# Reading a nanobody interface with a nitroreductase

A proline, followed directly by two aspartates, marks this site on a nitroreductase from Entotheonella. The binder is a nanobody.

Target sequence: MTTSPNITEDLEAHKYLYLTTVGRKSGLRRRIEIWFTVYDHRIYLISGGGTRSDWVRNLLVNPAVKIEIGPHCWRGTATPDDAPGHPARERLAARYQHWTPGEPLTDWARTGLVIELRIDASQPPPATS

Starting nanobody: QVQLVESGGGLVQAGGSLRLSCAASGRRLFFVLMGWFRQAQGKEREFVATINRIDGSTYYTNSVKGRFTISRDDATNTVYLQMNSLKPEDTAIYYCAAQVYTRLTGPYSPSTYDYWGQGTQVTVSS

The predicted pose of the binder on its target:
């Protein structure tokens, strides 16, 4: 039995994460495709629209999310992070926007709202095909 | 680790003014709500004021409306409470409180807030 998945940079072999939030008005699930990076055993996203994005507004009301990367499916908790120098900013810019060290960050990576996803240790991945 | 640190408390004569500050240090979370509670000796902690970062809404307990003003500086993750026309009944320990999520119960209950400072004493002499 596994209580906590080992979140490593190997997940970055997959290009996208699929995030499901609970609609703040409807209660219905809403699934999006999004860029992600792994840092220090946690998963990070950026919202370019900040708190104006529907998926961010949903998770501010109900932070429980579903996370899919490749064959993996997890439950987790989303936490907004306001750090201007957060390591995820450079990592996402490098991964998806061709950014290299020594360049100024892209506007999206510099000003976007970082969202941390922590995998819920109480919900192990199912043993499914 | 998140730490909220209050400053600006002290002793003041009735009718005077104080300005409280609260800054977040350590991990810099996106606080949707930041505000103030107070606790007079022998009484329960009571709501004073809060401000919502998303829409700028402000909330005040009735006894401070028109005398206290809450504001925030998002660049420094700091909330302020300008306290004017102070009365002896305002004497209390003032606590900074913050929350990263929007709660359906609204901003008035201590249970809405997961992050708290250690408090700063405000004493208003007659």
């Amino acid at each position: 039995m596994t209580t906590s998945p080992n979140i490593t940079e190997d997940l970055e072999a997959h290009k996208y994460l699929y995030l499901t939030t609970v609609g703040r008005k409807s209660g219905l699930r809403r699934r999006i495709e999004i860029w992600f990076t792994v840092y220090d055993h946690r998963i990070y996203l950026i919202s370019g629209g900040g708190t104006r994005s529907d998926w961010v507004r949903n998770l501010l009301v109900n932070p429980a999310v579903k996370i899919e990367i490749g064959p993996h499916c997890w439950r987790g908790t989303a936490t907004p992070d306001d750090a201007p120098g957060h390591p995820a900013r450079e990592r996402l810019a490098a991964r998806y926007q061709h950014w290299t060290p020594g360049e100024p960050l892209t506007d999206w990576a510099r000003t976007g709202l970082v969202i941390e996803l922590r995998i819920d240790a109480s919900q192990p991945p199912p043993a499914t095909s | 680790q998140v730490q909220l640190v209050e400053s600006g408390g002290g002793l003041v004569q009735a009718g005077g003014s104080l300005r409280l500050s609260c800054a977040a240090s350590g991990r810099r979370l996106f606080f949707v709500l930041m505000g103030w509670f107070r606790q007079a000796q022998g009484k329960e902690r009571e709501f004073v004021a809060t401000i919502n970062r998303i829409d700028g809404s402000t909330y005040y307990t009735n006894s401070v409306k028109g005398r206290f003003t809450i504001s925030r500086d998002d660049a420094t993750n700091t909330v302020y409470l300008q306290m004017n026309s102070l009365k002896p009944e305002d004497t209390a320990i003032y606590y900074c409180a913050a929350q990263v999520y929007t709660r359906l119960t609204g901003p008035y209950s201590p249970s809405t807030y997961d992050y708290w400072g250690q408090g700063t004493q405000v004493t208003v002499s007659s």

Nothing is measured in a lab: both structures and outcomes are computed. Numbering is sequential along each chain, not by an antibody scheme. Each variant modifies the incumbent, the best design so far. Substituted residues belong to the nanobody, and their contact partners to the target.

## Variant 1

Problem: In CDR3, Val100 rests on Pro80, while Tyr101 touches Leu60 and Pro63 and hydrogen-bonds to Thr79 and the Ala78 backbone. Does p.Val100Thr/p.Tyr101Ile undermine predicted binding?

Solution: Yes, severely, and no reliable pose emerges. Isoleucine cannot make tyrosine's side-chain hydrogen bonds, a plausible cause, though threonine may contribute.

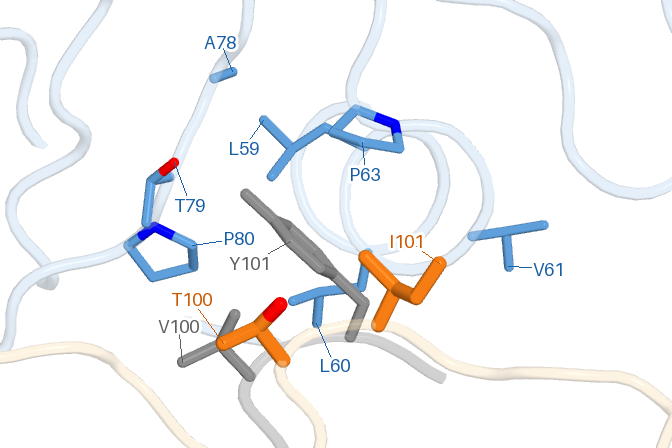
Substitutions p.Val100Thr/p.Tyr101Ile near target Leu60, Pro63 and Pro80, with old side chains gray, new ones orange and target residues blue. Here and below, any dashes link polar atoms that lie close in one sampled model; a bond that most other predictions lack is treated as absent in the text.

## Variant 2

Problem: CDR1's Leu29 grazes Thr79 through Asp82, Val100 meets Pro80, and CDR3's Thr102 hydrogen-bonds to Leu60's backbone. Does p.Leu29Phe/p.Val100Thr/p.Thr102Ser improve predicted binding over the incumbent?

Solution: No, it declines sharply, leaving the placement uncertain. Phenylalanine may crowd CDR1, while the other substitutions reduce nonpolar surface.

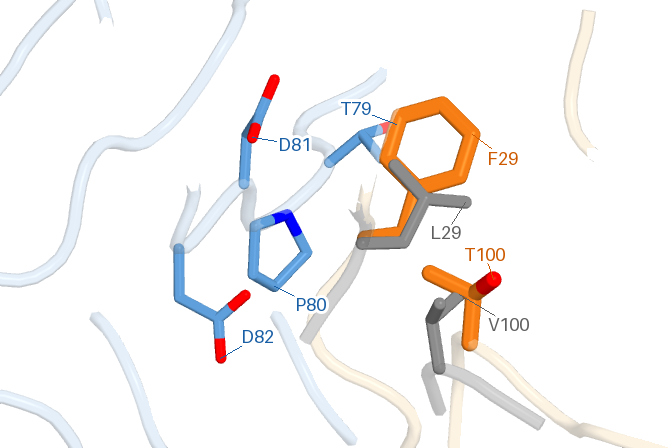
Substitutions p.Leu29Phe/p.Val100Thr beside target Thr79 through Asp82.

## Variant 3

Problem: Beside the lightly engaged Leu29, Phe30 lies against Thr51, Pro80, Asp82 and Leu113; Thr102 bonds to Leu60. Good or bad for predicted binding: p.Leu29Ile/p.Phe30Leu/p.Thr102Asp?

Solution: Very bad, with no dependable pose. Leucine may underfill the ring's space, and aspartate probably suits a nonpolar neighbor poorly.

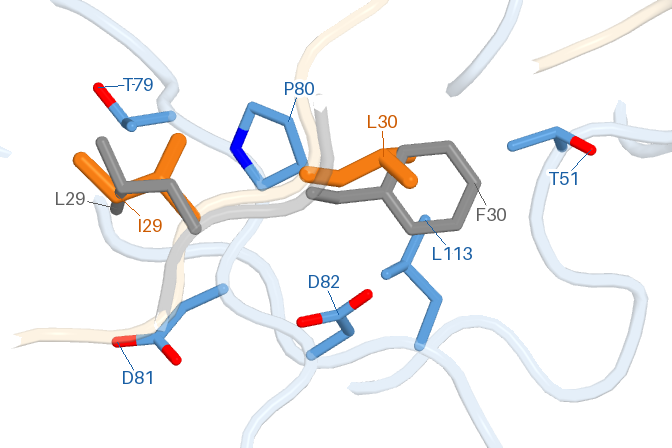
Substitutions p.Leu29Ile/p.Phe30Leu near target Thr51, Pro80 and Leu113.

## Variant 4

Problem: CDR2's Arg53 forms a salt bridge with Asp82, and Thr102 bonds to Leu60. Does p.Arg53Asn/p.Thr102Tyr leave predicted affinity intact?

Solution: No, it drops steeply, and the complex is uncertain. Neutral asparagine cannot keep the salt bridge, which may explain the loss.

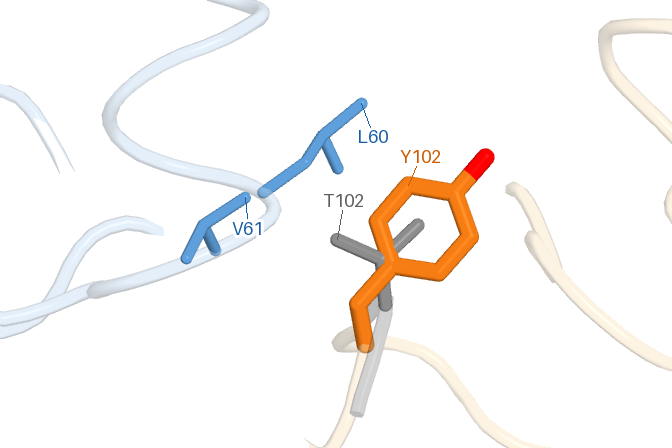
Substitution p.Thr102Tyr beside target Leu60 and Val61.

## Variant 5

Problem: CDR2's Ile54 touches Thr51, Thr102 bonds to Leu60, and CDR3's Ser109 has no stable partner. Does p.Ile54Leu/p.Thr102Tyr/p.Ser109Glu undermine the incumbent's predicted binding?

Solution: Yes, badly, and no trustworthy pose remains. The contacts do not reveal which substitution is responsible.

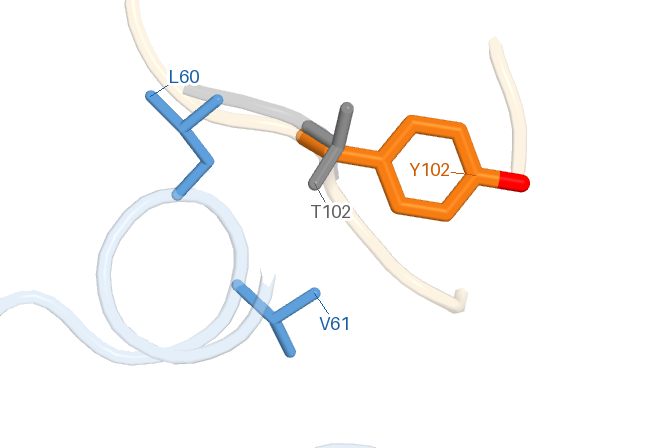
Substitution p.Thr102Tyr with target Leu60 and Val61.

## Variant 6

Problem: Thr102 bonds to Leu60's backbone, while CDR3's Leu104 makes no lasting contact. Does p.Thr102Tyr/p.Leu104Lys improve predicted binding?

Solution: Yes, and this becomes the incumbent. Tyr102 keeps the backbone-to-backbone bond and adds packing against Leu60 and Val61, plausibly burying nonpolar helix surface. Lys104 finds no steady partner but could act indirectly. Tyrosine alone therefore cannot explain the failures of variants 4 and 5.

CDR1 also shifts: nanobody Arg28 trades Asp82 for Thr79, Asp81 and a salt bridge to Glu116, while nanobody Arg27 loses its bridge to Asp81.

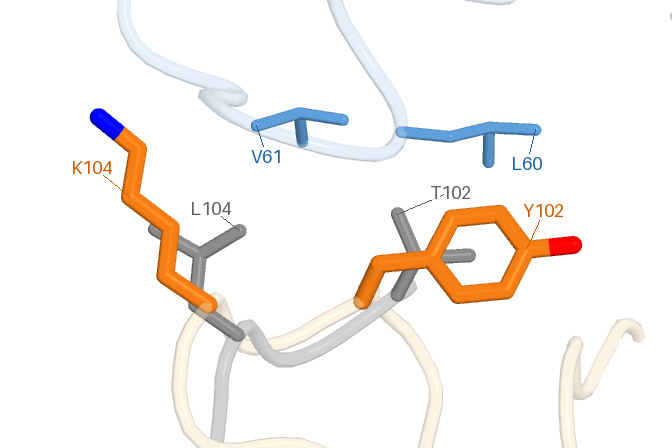
Substitutions p.Thr102Tyr/p.Leu104Lys with target Leu60 and Val61.

## Variant 7

Problem: Phe30 covers Thr51, Pro80, Asp82 and Leu113; Tyr102 covers Leu60 and Val61. Good or bad for predicted binding: p.Phe30Ser/p.Tyr102Asn?

Solution: Very bad, with no convincing pose. Smaller polar side chains probably leave both patches poorly covered.

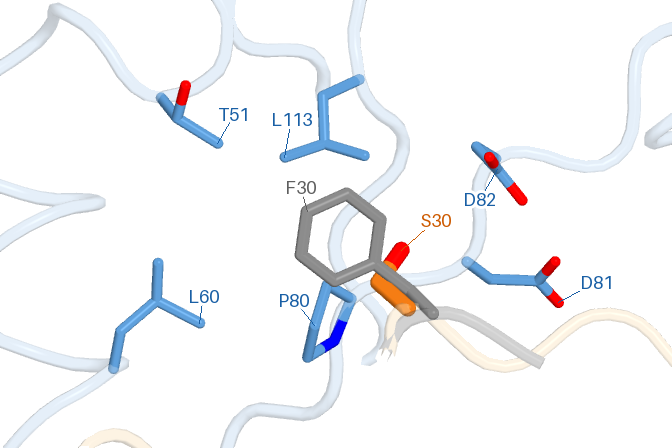
Substitution p.Phe30Ser, overlaid on the earlier design's pose, near target Thr51, Pro80 and Leu113.

## Variant 8

Problem: Ile54 touches Thr51, while CDR2's Asn52 and CDR3's Lys104 lack steady partners. Does p.Asn52Asp/p.Ile54Leu/p.Lys104Gly leave predicted affinity intact?

Solution: No, it drops. Leu54 still touches Thr51, and Asp52 and Gly104 make no stable contact, but nanobody Arg27 and Arg28 revert toward their starting contacts. The effect may be indirect, through loop shape or added negative charge near an acidic site.

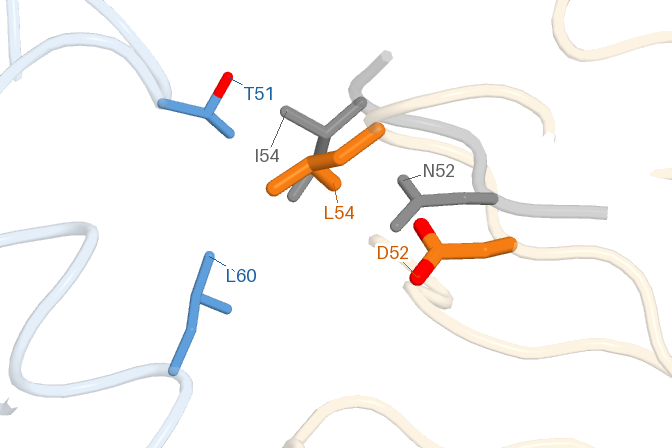
Substitutions p.Asn52Asp/p.Ile54Leu with target Thr51 and Leu60.

## Variant 9

Problem: Arg28 touches Thr79 and Asp81 and pairs with Glu116, but lies near the target's positive Arg42. CDR3's Gln99 has no steady contact, and Tyr102 covers Leu60 and Val61. Does p.Arg28Leu/p.Gln99Arg/p.Tyr102Ile undermine predicted binding?

Solution: No, it builds on the incumbent and replaces it. Leu28 lies against Thr79, Asp81 and Glu116, and its backbone bonds to Asp81. Nanobody Leu29 gains backbone hydrogen bonds with Asp81 and Asp82, while Phe30 leaves Asp82. Ile102 preserves tyrosine's contacts, and Arg99 has no stable partner.

Better seating of the CDR1 backbone may explain the gain, though no substitution is isolated. Charge repulsion may persist, since nanobody Arg27 now approaches target Arg42.

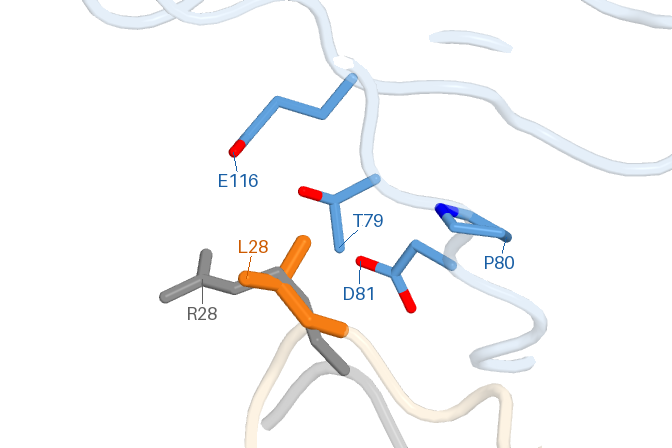
Substitution p.Arg28Leu beside target Thr79, Asp81 and Glu116.

## Variant 10

Problem: Leu29's backbone bonds to Asp81 and Asp82, Arg53 pairs with Asp82, and Tyr101 spans Leu60, Pro63, Ala78 and Thr79. Does p.Leu29Val/p.Arg53Lys/p.Tyr101Leu improve predicted binding?

Solution: No, it declines steeply, without a reliable pose. Lysine keeps the charge, so losing tyrosine's ring and hydroxyl is a natural suspect, although all three changes could matter.

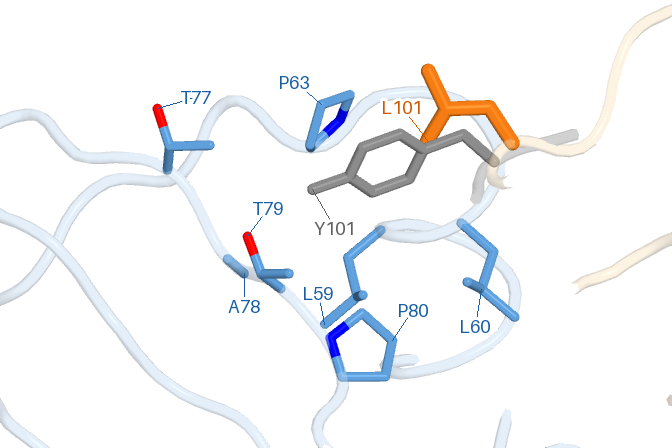
Substitution p.Tyr101Leu near target Leu60, Pro63, Ala78 and Thr79.

## Variant 11

Problem: Leu28 meets Thr79, Asp81 and Glu116; Phe30 now covers Thr51, Leu60, Pro80 and Leu113; Val32 brushes Leu60. Good or bad for predicted binding: p.Leu28Phe/p.Phe30Ser/p.Val32Ile?

Solution: Very bad, and the placement is unresolved. As in variant 7, serine probably leaves the nonpolar patch unfilled.

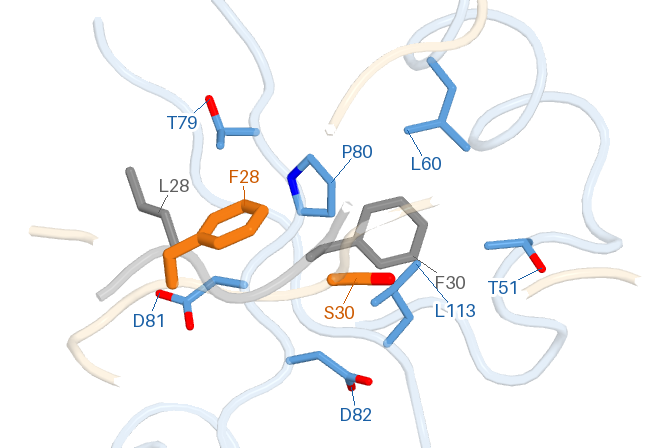
Substitutions p.Leu28Phe/p.Phe30Ser near target Thr79, Pro80 and Leu113.

## Variant 12

Problem: Leu28 sits against Thr79, Asp81 and Glu116, and Tyr101 links Leu60 and Pro63 with Ala78 and Thr79. Does p.Leu28Trp/p.Tyr101Asp leave predicted affinity intact?

Solution: No, it plunges, and no credible pose appears. Tryptophan may be too bulky, while aspartate puts charge where a ring was packed.

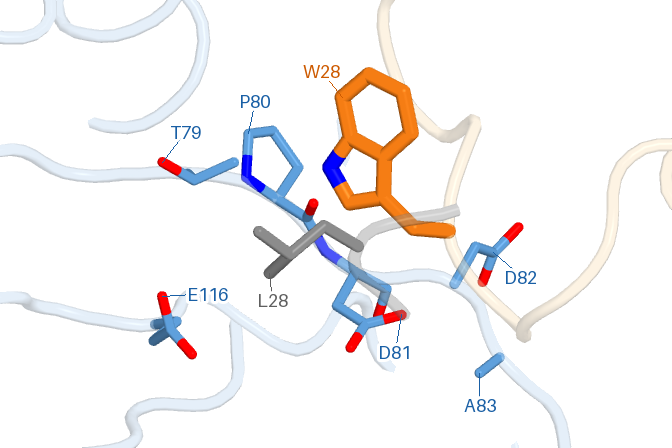
Substitution p.Leu28Trp, overlaid on the earlier design's pose, near target Thr79, Asp81 and Glu116.

## Variant 13

Problem: Phe30 covers Thr51, Leu60, Pro80 and Leu113, and Arg53 pairs with Asp82. Does p.Phe30Tyr/p.Arg53Ser undermine predicted binding?

Solution: Yes, heavily. Tyr30 retains most of the packing, swaps Leu60 for Asp82 and makes a backbone bond with Pro80. Ser53 has no steady contact, and nanobody Leu28 loses Thr79 and its bond to Asp81. The missing salt bridge is a likely cause, though the added hydroxyl may also unsettle CDR1.

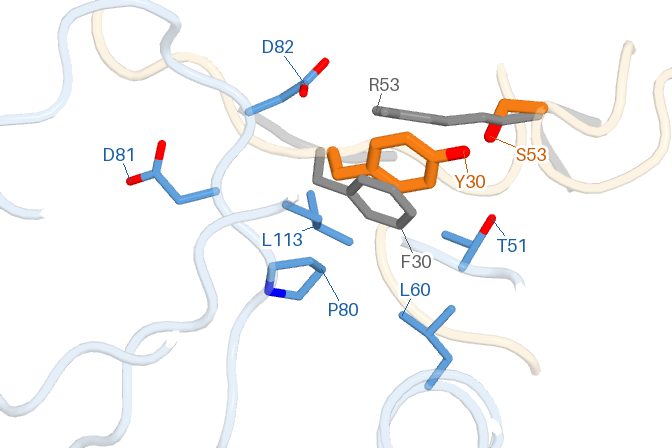
Substitutions p.Phe30Tyr/p.Arg53Ser near target Thr51, Pro80, Asp82 and Leu113.

## Variant 14

Problem: Leu28 touches Thr79, Asp81 and Glu116; Tyr101 bonds to Ala78 and Thr79. Does p.Leu28Phe/p.Tyr101Ile improve predicted binding?

Solution: No, it falls sharply, leaving no dependable pose. Both substitutions appear in earlier failures, and tyrosine's lost hydrogen bonds again offer a plausible reason.

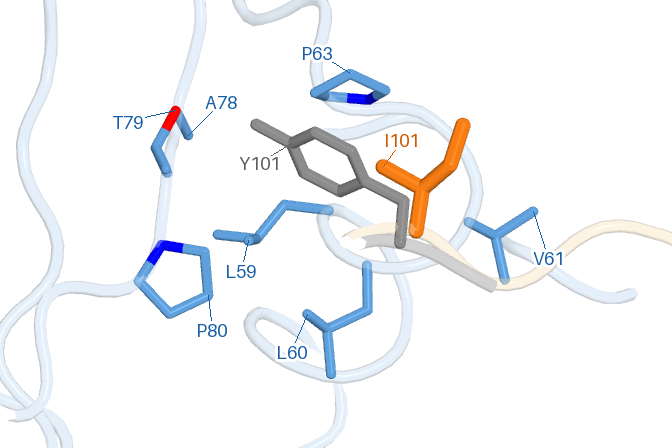
Substitution p.Tyr101Ile near target Leu60, Pro63, Ala78 and Thr79.

## Variant 15

Problem: Arg27 pairs with Glu116 near target Arg42, Leu29's backbone bonds to Asp81 and Asp82, and Val100 skims Leu60. Good or bad for predicted binding: p.Arg27Gln/p.Leu29Phe/p.Val100Thr?

Solution: Very bad, with an uncertain complex. Glutamine removes a possible repulsion but also a salt bridge. The other two substitutions recur from variant 2, so they may suffice to explain the loss.

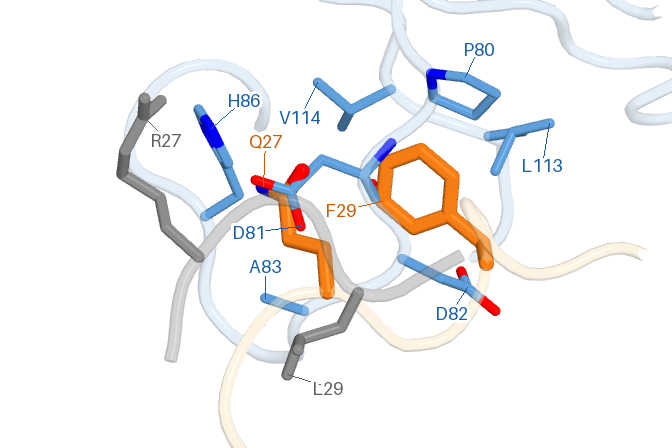
Substitutions p.Arg27Gln/p.Leu29Phe, overlaid on the earlier design's pose, near target Pro80, Asp81 and Asp82.

## What this target wants

Variant 9 is the best overall, carrying p.Arg28Leu/p.Gln99Arg/p.Thr102Ile/p.Leu104Lys relative to the start. Its predicted binding is far better, and its interface is modelled with confidence.

Final nanobody: QVQLVESGGGLVQAGGSLRLSCAASGRLLFFVLMGWFRQAQGKEREFVATINRIDGSTYYTNSVKGRFTISRDDATNTVYLQMNSLKPEDTAIYYCAARVYIRKTGPYSPSTYDYWGQGTQVTVSS

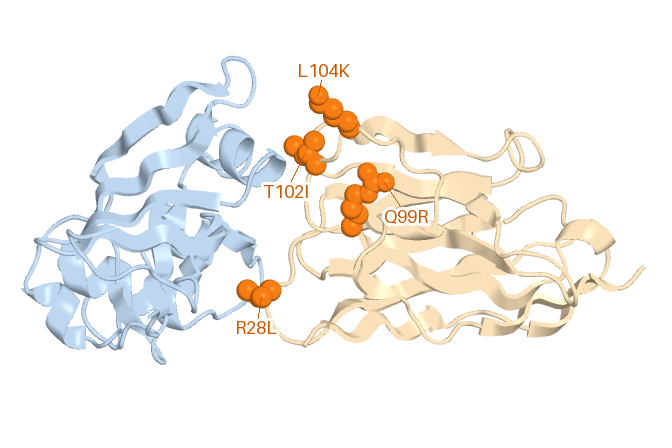
The final complex, with the target pale blue, the nanobody pale orange and side chains differing from the start as orange spheres.

In CDR1, the predictions favor leucines at 28 and 29, whose backbones engage target Asp81 and Asp82, and Phe30 against the patch around target Pro80 and Leu113. Nanobody Arg27 and Arg53 supply positive partners for target Glu116 and Asp82, while nanobody Ile54 covers target Thr51.

In CDR3, they favor Tyr101, for both packing and hydrogen bonding, and a sizeable hydrophobic side chain at 102, isoleucine or tyrosine, against target Leu60 and Val61. Nanobody Arg99 and Lys104 accompany gains without steady contacts.

The predictions discourage aromatics at nanobody positions 28 and 29, smaller side chains at 30, threonine at 100, serine, asparagine or aspartate at 102, and replacing Arg53 or Tyr101. Because substitutions always come in groups, each preference remains an inference.